Student: I have an antibody Fv, with a heavy chain (HC) and a light chain (LC), set against a DNA polymerase beta domain protein region from Thermoprotei. How does the starting design sit? These are the sequences, each chain numbered straight along from its first residue.
Target: MVDSRLKLLREWKKVVQVFASIVKMLYPESEVYLFGGAAEKRLTVLSDIDVMVVLRERVTPEKRVEVIARIWETLEKAGIPPYYPLEIHVVDPKTLEEYKRRGAKLIKLA
Starting antibody: VH: EVQLQESGTELVKPGASVKISCKASGYTSDLSLNHWVKQRPEQGLEWIGYINPYYGTIKYNEKFKVKATLTADQSSSTAYMQLNSLTSEDSAVYFCKRETVSWNFVEYWGQGTTLTVSS VL: DIELTQSPSSLSASLGGKVTITCKASQDDIAVFGWYQHKPGKGPRLLIHYTDELQPGIPSRFRGSGSGRDYSFSISNLEGGDIATYYCLQLYLPTTFGGGTKLEIK

Folding the sequences together gives this model.
């Protein structure tokens, strides 16, 4: 319900730190960013928390699915509920440059 | 509650190597990052790196990549840091820190290991 | 690397007083900024995480604030147990620390 989702969103800084720590643990050579509404301080009750993992290699659809699944499995081990409104974007450096070119605000987490 | 016990104070000669240990009691989490931090009076605190033996992950601060080697023995809940080719610049207090990655952030620190490198 | 410029390097204050320590970062938008207390013979102790969130068990007379590049930390109603060195830190890699502030109480 709306009240439950608002409570989850109040804890988003903790979730983002857990996410960044997990990505560093699983993919130490990656870069990790916060972007979207959280980075721009515009969260609403309908918002997802947008986070980005930048791998140093080409990201195929199969690789993206594998990485996201592995990260979520580990997030659940850390106590993050699977319904938490976290949207994980797995990209390569070329795609990161497109986000920068379009003026997205990116906060580097790791 | 987790407690971290480091090996004792070391006095060593230049050019030698030393291996510092950090043993956890009460440890139970696979989602722990075992960090090492260097403290010198004029240089403050410097992060050296971390190890997670369950996932096989090691990350070094580039400044320490040649100087330090991190290992761990999961069965004894002990993390190790070896420092090579010691010089007077390596004289410092070395802390281990364990960060447990969870919904509720928790970290623990060792008491520090004093290393003195002198002729 | 993100540099943290902490000031002052030392403070002397009276019991029951208030002190303020500042930390300036070399870049903006640090999401994971905190403050440690360190006493000789013990490991550092995290007091404040996420700029202004007290860790469990830390009394409210400790306070953090800041945004952008400018962060501050204060202790009100100083007690003898507050004698320590205090450090700011940021957790982006490589993790970096301020130079520290040694607090003495007269």
């Amino acid at each position: 319900m709306v009240d439950s989702r608002l409570k989850l969103l109040r804890e988003w800084k903790k979730v983002v730190q857990v996410f960044a720590s997990i990505v560093k643990m699983l993919y130490p050579e990656s870069e990790v960013y916060l972007f979207g509404g959280a980075a721009e301080k515009r969260l609403t009750v309908l918002s997802d928390i947008d986070v980005m993992v930048v791998l140093r290699e080409r990201v195929t659809p199969e690789k993206r699915v594998e990485v996201i699944a592995r990260i979520w499995e580990t997030l659940e081990k850390a106590g993050i509920p699977p319904y938490y409104p976290l949207e994980i974007h797995v990209v390569d450096p070329k795609t990161l440059e497109e986000y920068k070119r379009r003026g997205a605000k990116l906060i580097k987490l790791a | 509650e987790v407690q971290l016990q480091e090996s004792g104070t070391e006095l060593v000669k230049p050019g030698a190597s030393v291996k510092i240990s950090c043993k956890a009691s009460g440890y139970t989490s696979d989602l722990s990052l075992n960090h090492w931090v260097k403290q010198r009076p004029e240089q403050g605190l410097e992060w050296i790196g971390y190890i997670n033996p369950y996932y096989g992950t090691i990350k070094y601060n580039e400044k320490f990549k040649v100087k330090a080697t991190l290992t761990a023995d999961q069965s004894s809940s002990t993390a190790y840091m070896q420092l090579n080719s010691l010089t007077s610049e390596d004289s410092a207090v070395y802390f281990c820190k364990r960060e447990t990655v969870s919904w509720n952030f928790v970290e623990y620190w060792g008491q520090g290991t004093t290393l003195t490198v002198s002729s | 690397d993100i540099e943290l410029t902490q000031s002052p390097s030392s403070l002397s204050a009276s019991l029951g007083g208030k002190v303020t320590i500042t930390c300036k970062a070399s870049q903006d938008d640090i999401a994971v900024f905190g403050w440690y207390q360190h006493k000789p013979g013990k490991g550092p102790r995290l007091l404040i995480h996420y700029t202004d969130e007290l860790q469990p068990g830390i009394p409210s007379r400790f306070r953090g604030s800041g945004s952008g590049r400018d962060y501050s930390f204060s202790i009100s109603n100083l007690e003898g147990g507050d004698i320590a060195t205090y450090y700011c830190l940021q957790l982006y890699l490589p993790t970096t620390f301020g130079g520290g502030t040694k607090l003495e109480i007269k």

Tutor: I'll prefix binder residues with HC or LC; those without a prefix belong to the target. HC covers the oily end of the site. HC W103 lies among E11, V15, G79, I80, P81 and Y84, HC V101 meets V18, S21, I22 and M25, and HC L31 rests on K77 and A78. HC L33, N52, Y55 and T57 gather around M25, and the T57 side chain also hydrogen-bonds to M25's backbone. On the other side, LC D29 forms a salt bridge with K105, LC V32 touches Q17, LC Y50 covers K13, K14 and Q17, LC Y92 meets L109, and LC L93 meets K24. Keep in mind that the structures and the outcomes we discuss are all computed by a structural model: likely, but never checked by measurement.

Student: First variant: HC Y55W / LC L91V. Does it push the affinity up or down?

Tutor: Down, by prediction, so the starting design remains the best. The contacts don't show why. HC W55 still covers M25 and L26, as the tyrosine did, and LC residue 91 only grazes Q17 with either side chain.

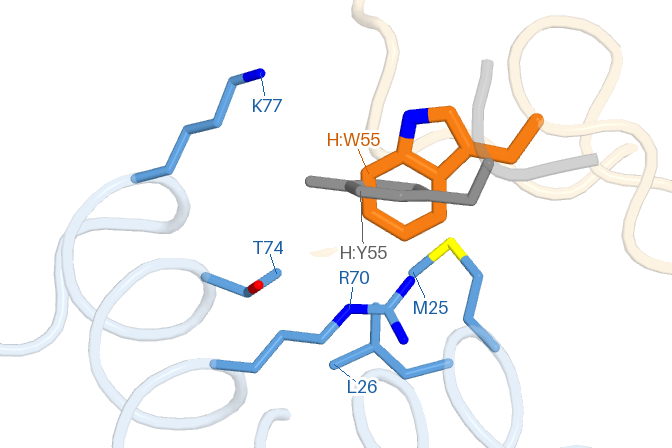
HC Y55W near the target's M25, L26, R70, T74 and K77, with the old side chain in gray, the new one in orange and the target's residues in blue. Throughout, dashed lines are the polar contacts of just the one model drawn; the discussion ignores those that don't recur across predictions.

Student: Next, LC A31I / LC L93Y on the starting design. Would it bind better or worse?

Tutor: Better, the model predicts, and both swaps carry forward. LC A31 has no steady contact with the target, while I31 reaches W12 and K13. LC Y93 gives up K24 and meets A110 instead. The extra oily surface at 31 may be what helps, but the two swaps arrive together, so neither can claim the credit.

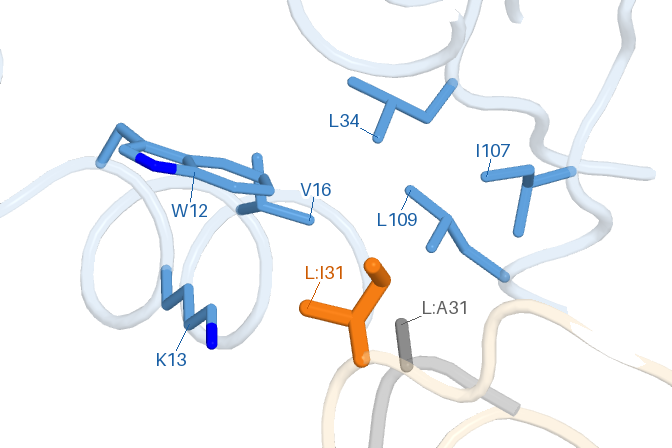
LC A31I near the target's W12, K13, V16, L34, I107 and L109.

Student: On that new best, take HC L31Y / HC T57I. Does it help or hurt binding?

Tutor: It hurts, according to the prediction, and the best design stays put. HC Y31 gains T74 and a hydrogen bond to K77 but leaves A78. HC I57 still touches M25 and P28, yet isoleucine's side chain cannot hydrogen-bond, so the link to M25's backbone goes. That loss is a plausible reason, though the pair doesn't separate the two swaps.

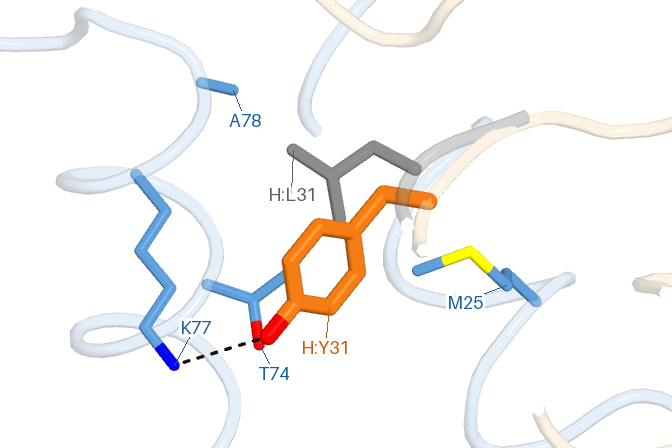
HC L31Y near the target's M25, T74, K77 and A78.

Student: Claim: the LC Y92F / LC Y93F variant is a better binder than the best design so far. Agree or disagree?

Tutor: Disagree; the two are predicted to be about equal, and the swaps are not kept. LC F92 touches V16, Q17 and A20 as well as L109, and LC F93 adds K108 to A110. More contacts bring no predicted gain here, and the contacts themselves don't say why.

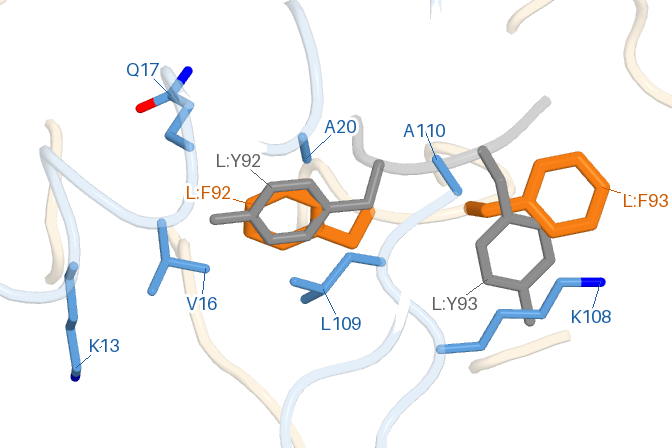
LC Y92F and Y93F near the target's K13, V16, Q17, A20, K108, L109 and A110.

Student: HC Y55F / LC Y50I: keep or toss, binding-wise?

Tutor: Either; predicted binding is unaffected, so the best design stands. HC F55 covers M25 and L26 just as tyrosine does. LC I50 holds K13 and K14 but loses Q17, including a hydrogen bond. Meanwhile LC E53 forms a salt bridge with K14, and that opposite-charge pairing may make up for the loss.

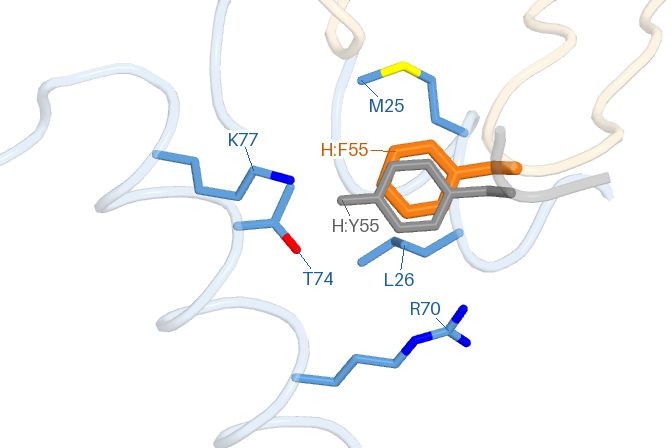
HC Y55F near the target's M25, L26, R70, T74 and K77.

Student: Describe the change in predicted affinity from HC S102G / LC Y93M.

Tutor: Predicted affinity holds steady, and the best design is unchanged. HC residue 102 merely brushes V18 and A78, as serine or as glycine. LC M93 keeps A110 and adds K24. Nearby, HC W103 loses P81, and LC I31 trades W12 for I107. With small gains and losses on both sides, a level result is unsurprising.

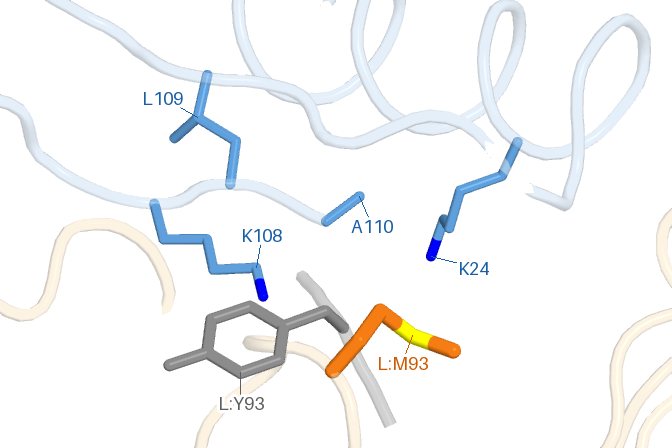
LC Y93M near the target's K24, K108, L109 and A110.

Student: HC Y55W comes back, now as HC Y55W / HC I58V. Affinity up or down?

Tutor: Neither direction, it is predicted, so nothing carries forward. HC W55 again sits on M25 and L26. HC I58 barely reaches P28, and valine, being shorter, doesn't reach it steadily. This also suggests that tryptophan at 55 isn't harmful in itself, although the first variant was tried on a different background.

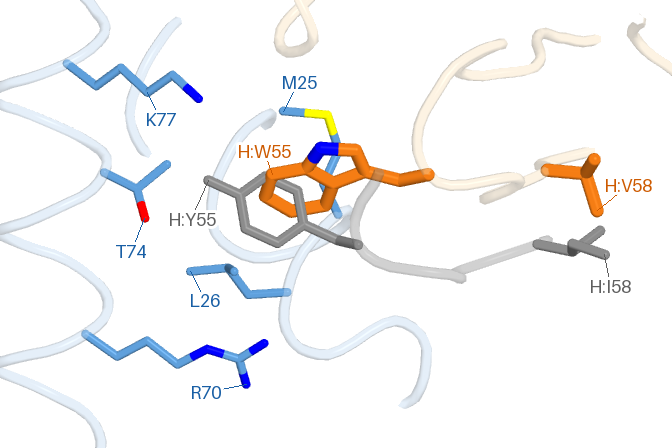
HC Y55W and I58V near the target's M25, L26, R70, T74 and K77.

Student: Would the binder do better or worse after HC L31A / HC W103Q?

Tutor: Worse, in the model's view, and the best design holds. HC A31 keeps M25 but loses K77 and A78. HC Q103 keeps G79, I80 and the backbone-to-backbone hydrogen bond with A78, but no longer touches E11, V15 or P81. Both swaps shrink the oily surface, which probably matters at this end of the site, though their shares can't be told apart.

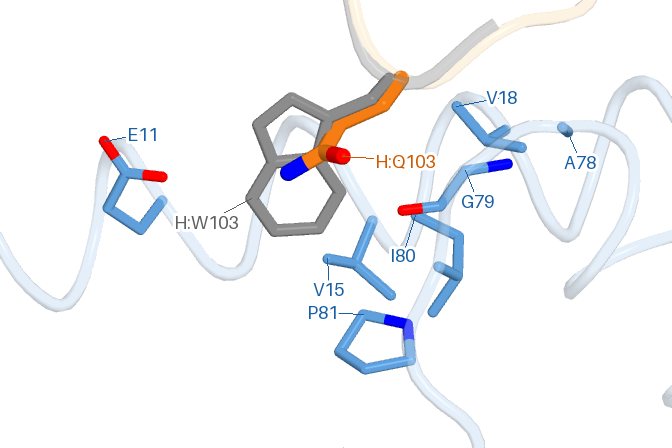
HC W103Q near the target's E11, V15, V18, A78, G79, I80 and P81.

Student: HC T57V / LC I31W: help or hurt?

Tutor: Hurt, by prediction; the best design keeps HC T57 and LC I31. LC W31 touches far more than isoleucine does, adding V16, L34, I107 and L109 to W12 and K13, while LC D29 loses its contact with I107. HC V57 keeps M25 and P28 but, like isoleucine before it, cannot hydrogen-bond to M25's backbone. That missing bond may outweigh the added surface.

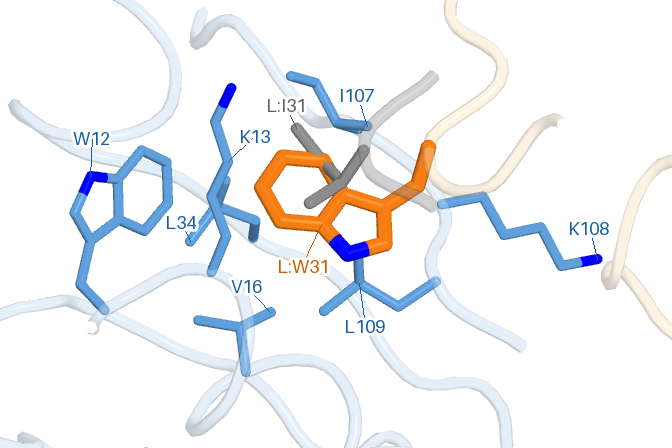
LC I31W near the target's W12, K13, V16, L34, I107, K108 and L109.

Student: Claim: HC T57S / LC Y92D beats the best design so far. Agree or disagree?

Tutor: Disagree; it's predicted to be about equal, so neither swap is adopted. HC S57 retains all that threonine had: M25, P28 and the hydrogen bond to M25's backbone. LC D92 loses L109 and has no steady contact, while LC E53 pairs with K14. Serine has a hydroxyl, as threonine does, which may be why this swap at 57 costs nothing visible.

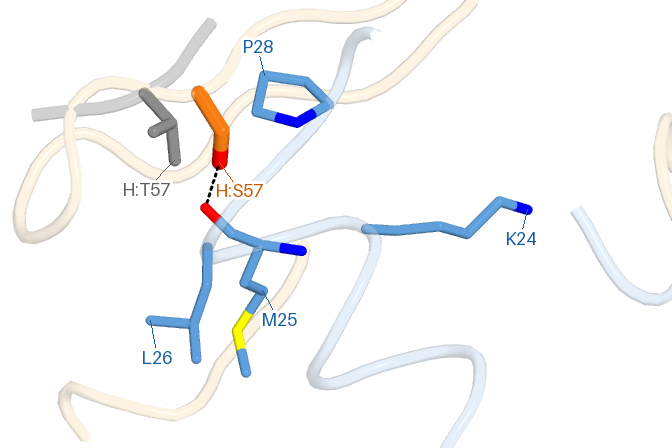
HC T57S near the target's K24, M25, L26 and P28.

Student: HC S102G / LC Y93L: keep or toss?

Tutor: Either, since predicted binding doesn't move. The best design retains HC S102 and LC Y93. LC L93 leaves A110 for K24, and HC W103 loses G79 and P81. HC G102 brushes V18 and A78 just as serine does. Those lost tryptophan contacts might have been expected to cost something, and the contacts don't explain why they don't.

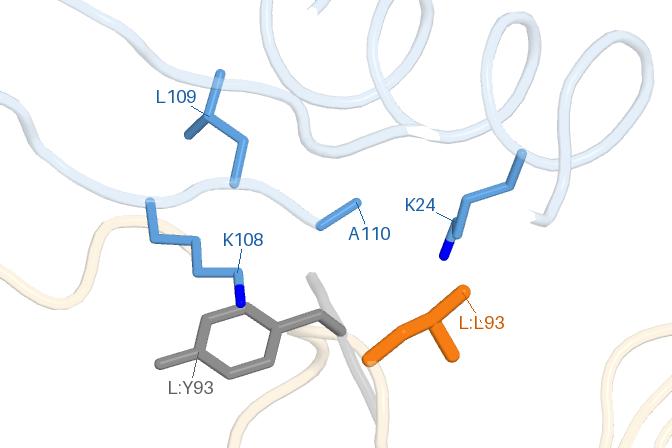
LC Y93L near the target's K24, K108, L109 and A110.

Student: Describe the change in predicted affinity from LC V32F / LC Y92F.

Tutor: Predicted affinity rises, and both swaps join the best design. LC V32 touches only Q17; F32 reaches V16 and L109 too. LC F92 moves from L109 to K108, and LC I31 gains I107. The larger aromatic ring at 32, set against oily V16 and L109, is the likelier source, because Y92F made no difference when paired with Y93F. Still, no variant tests V32F alone.

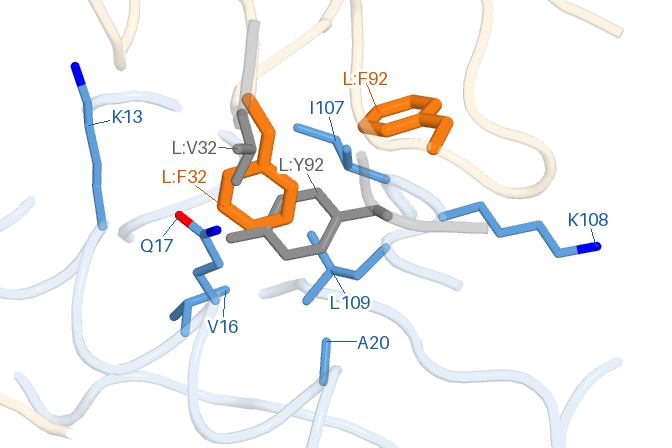
LC V32F and Y92F near the target's K13, V16, Q17, A20, I107, K108 and L109.

Student: On that design, HC L33F / HC Y55W. Up or down?

Tutor: Neither, the model suggests, so the best design is unchanged. HC F33 adds S21 to M25, and HC W55 repeats tyrosine's contacts with M25 and L26. HC L31 also picks up T74, and HC K59 no longer sits close to the like-charged K24. These look like modest improvements, yet they don't register in the prediction.

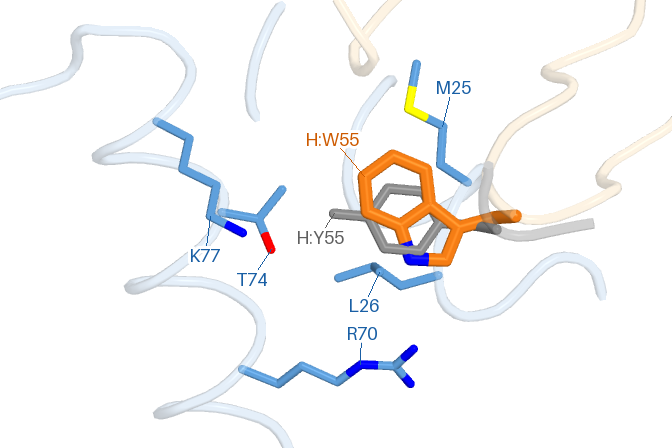
HC Y55W near the target's M25, L26, R70, T74 and K77.

Student: LC F92Y / LC Y93L would return tyrosine to 92 and leucine to 93. Better or worse?

Tutor: Better, by prediction, and both are carried forward. LC F92 packs on K108, whereas Y92 rests on Q17 and A110 and hydrogen-bonds to Q17 and S21. LC L93 exchanges A110 for K108 and L109. The new polar links from tyrosine may account for the gain, but the swaps come as a pair.

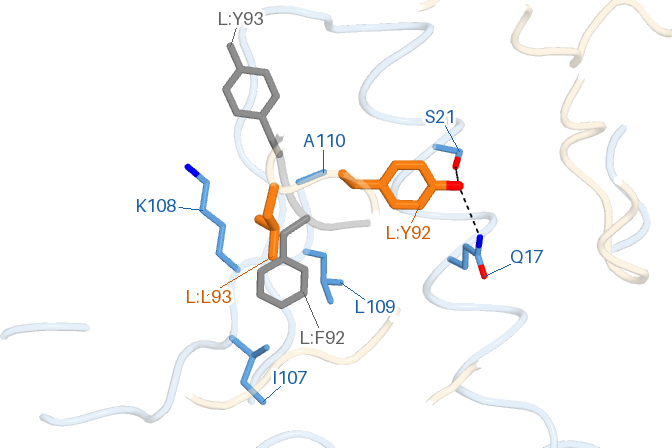
LC F92Y and Y93L near the target's Q17, S21, I107, K108, L109 and A110.

Student: HC Y55P / HC F105M on this newest best: help or hurt?

Tutor: Neither, as predicted, and the best design keeps HC Y55 and F105. HC P55 loses both M25 and L26. HC M105 settles on Q17 and V18, where phenylalanine only grazes Q17. The gain at 105 may balance the loss at 55.

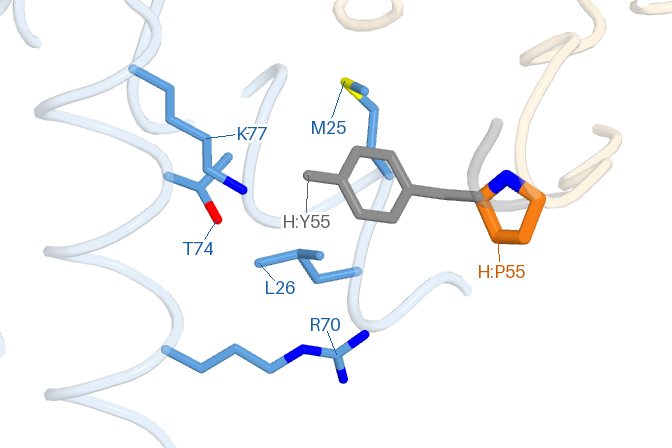
HC Y55P near the target's M25, L26, R70, T74 and K77.

Student: Claim: the HC T57L / LC F32T variant is a better binder than the best design so far. Agree or disagree?

Tutor: Disagree; it's predicted to be far worse, and it goes no further. HC L57 touches M25 and P28 but loses the hydrogen bond to M25's backbone. LC T32 keeps Q17 and drops V16 and L109, and HC N52 loses M25. Giving up a polar link and an aromatic ring together fits a large drop, without showing which counts more.

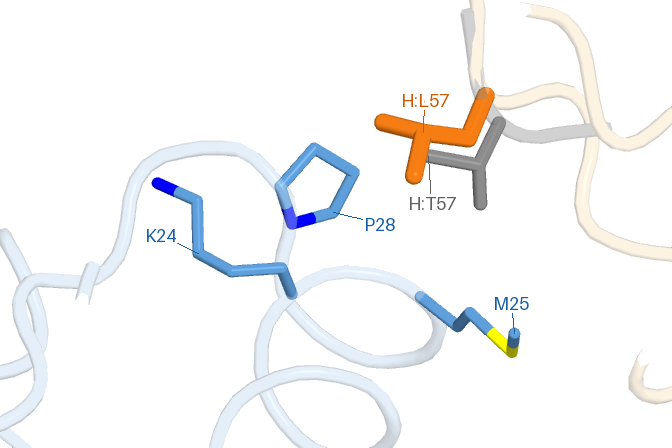
HC T57L near the target's K24, M25 and P28.

Student: LC D29Y / LC Y50W: keep or toss?

Tutor: Toss; predicted binding worsens, and the best design remains. LC W50 preserves every contact tyrosine had with K13, K14 and Q17. LC Y29 still touches I107 and adds K41, but having no negative charge it loses the salt bridge with K105. That is the likelier cause, even though HC Y50 and HC E99 gain hydrogen bonds, to K24's backbone and to S21.

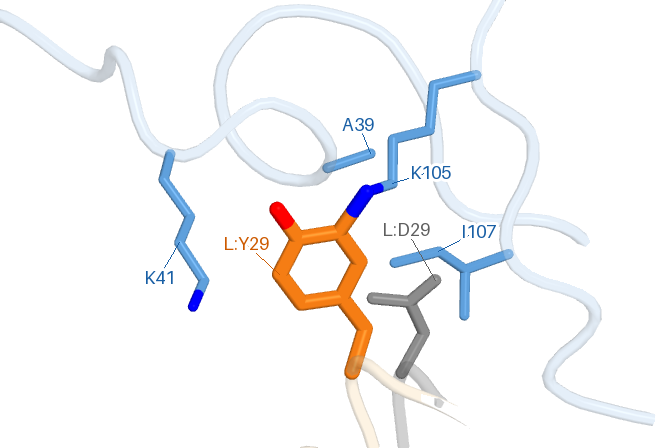
LC D29Y near the target's A39, K41, K105 and I107.

Student: Describe the change in predicted affinity from LC D29T / LC I31Y.

Tutor: Predicted affinity falls a long way, so the best design stands. LC T29 loses K105 and I107, and LC Y31 loses W12, K13 and I107; neither has a steady contact left. Neighbors suffer too: LC F32 leaves V16, LC H49 loses its hydrogen bond to Q17, and LC Y50 leaves K13. New contacts from LC I30 to I107 and LC E53 to K14 evidently don't compensate.

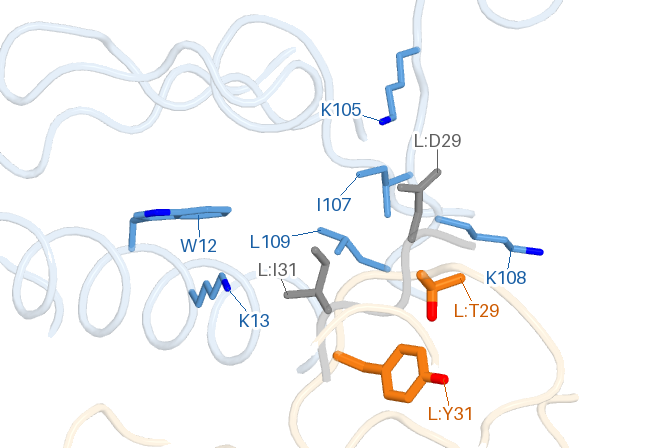
LC D29T and I31Y near the target's W12, K13, K105, I107, K108 and L109.

Student: So which design ends up on top?

Tutor: The one that brought back LC Y92 and L93. It is predicted to bind far better than the start. Since 92 and 93 return to their original residues, it differs from the start only by LC A31I and V32F.
Final antibody: VH: EVQLQESGTELVKPGASVKISCKASGYTSDLSLNHWVKQRPEQGLEWIGYINPYYGTIKYNEKFKVKATLTADQSSSTAYMQLNSLTSEDSAVYFCKRETVSWNFVEYWGQGTTLTVSS VL: DIELTQSPSSLSASLGGKVTITCKASQDDIIFFGWYQHKPGKGPRLLIHYTDELQPGIPSRFRGSGSGRDYSFSISNLEGGDIATYYCLQLYLPTTFGGGTKLEIK

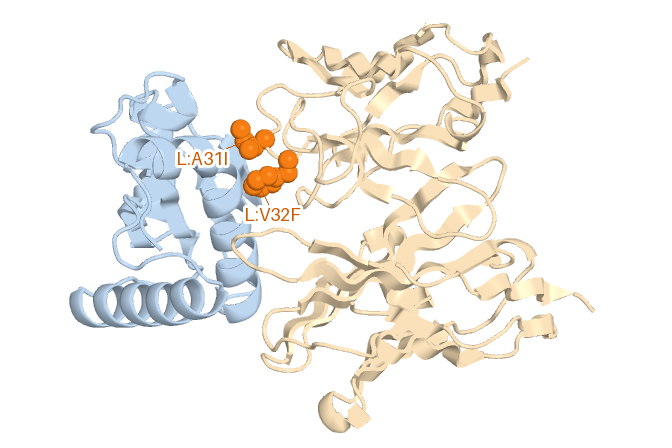
The whole final complex, with the target in pale blue, the binder in pale orange, and the side chains that differ from the start as orange spheres.

Student: What does this target want from a binder, then?

Tutor: The predictions favor oily and aromatic side chains over its greasy surface, plus a few well-placed polar groups.

On LC, they favor isoleucine at 31, against W12, K13 and I107; the variants with tryptophan or tyrosine there did worse, though each carried a second swap. At 32 they favor phenylalanine, against V16, Q17 and L109, while threonine appeared in a steep loss. At 29 they favor an acid to pair with K105, since both variants lacking it fell.

On HC, they favor a small hydroxyl side chain at 57. Threonine and serine both keep the bond to M25's backbone, while valine, isoleucine and leucine lose it, and all three sat in weaker variants. A broad aromatic at 103 and an oily residue at 31 also look sensible, but they were cut back together, so that lesson is softer.

Other places are forgiving. HC 55 accepts phenylalanine, tryptophan or even proline with little predicted change, apart from one unexplained loss alongside LC L91V. LC 93 tolerates several oily or aromatic residues, and LC 92 seems to depend on its neighbors, with tyrosine beside L93 favored most.

What to avoid, then, is losing the hydroxyl at HC 57 or the charge at LC 29, and judging a swap by its number of contacts: LC I31W gained many, in a variant predicted to be worse.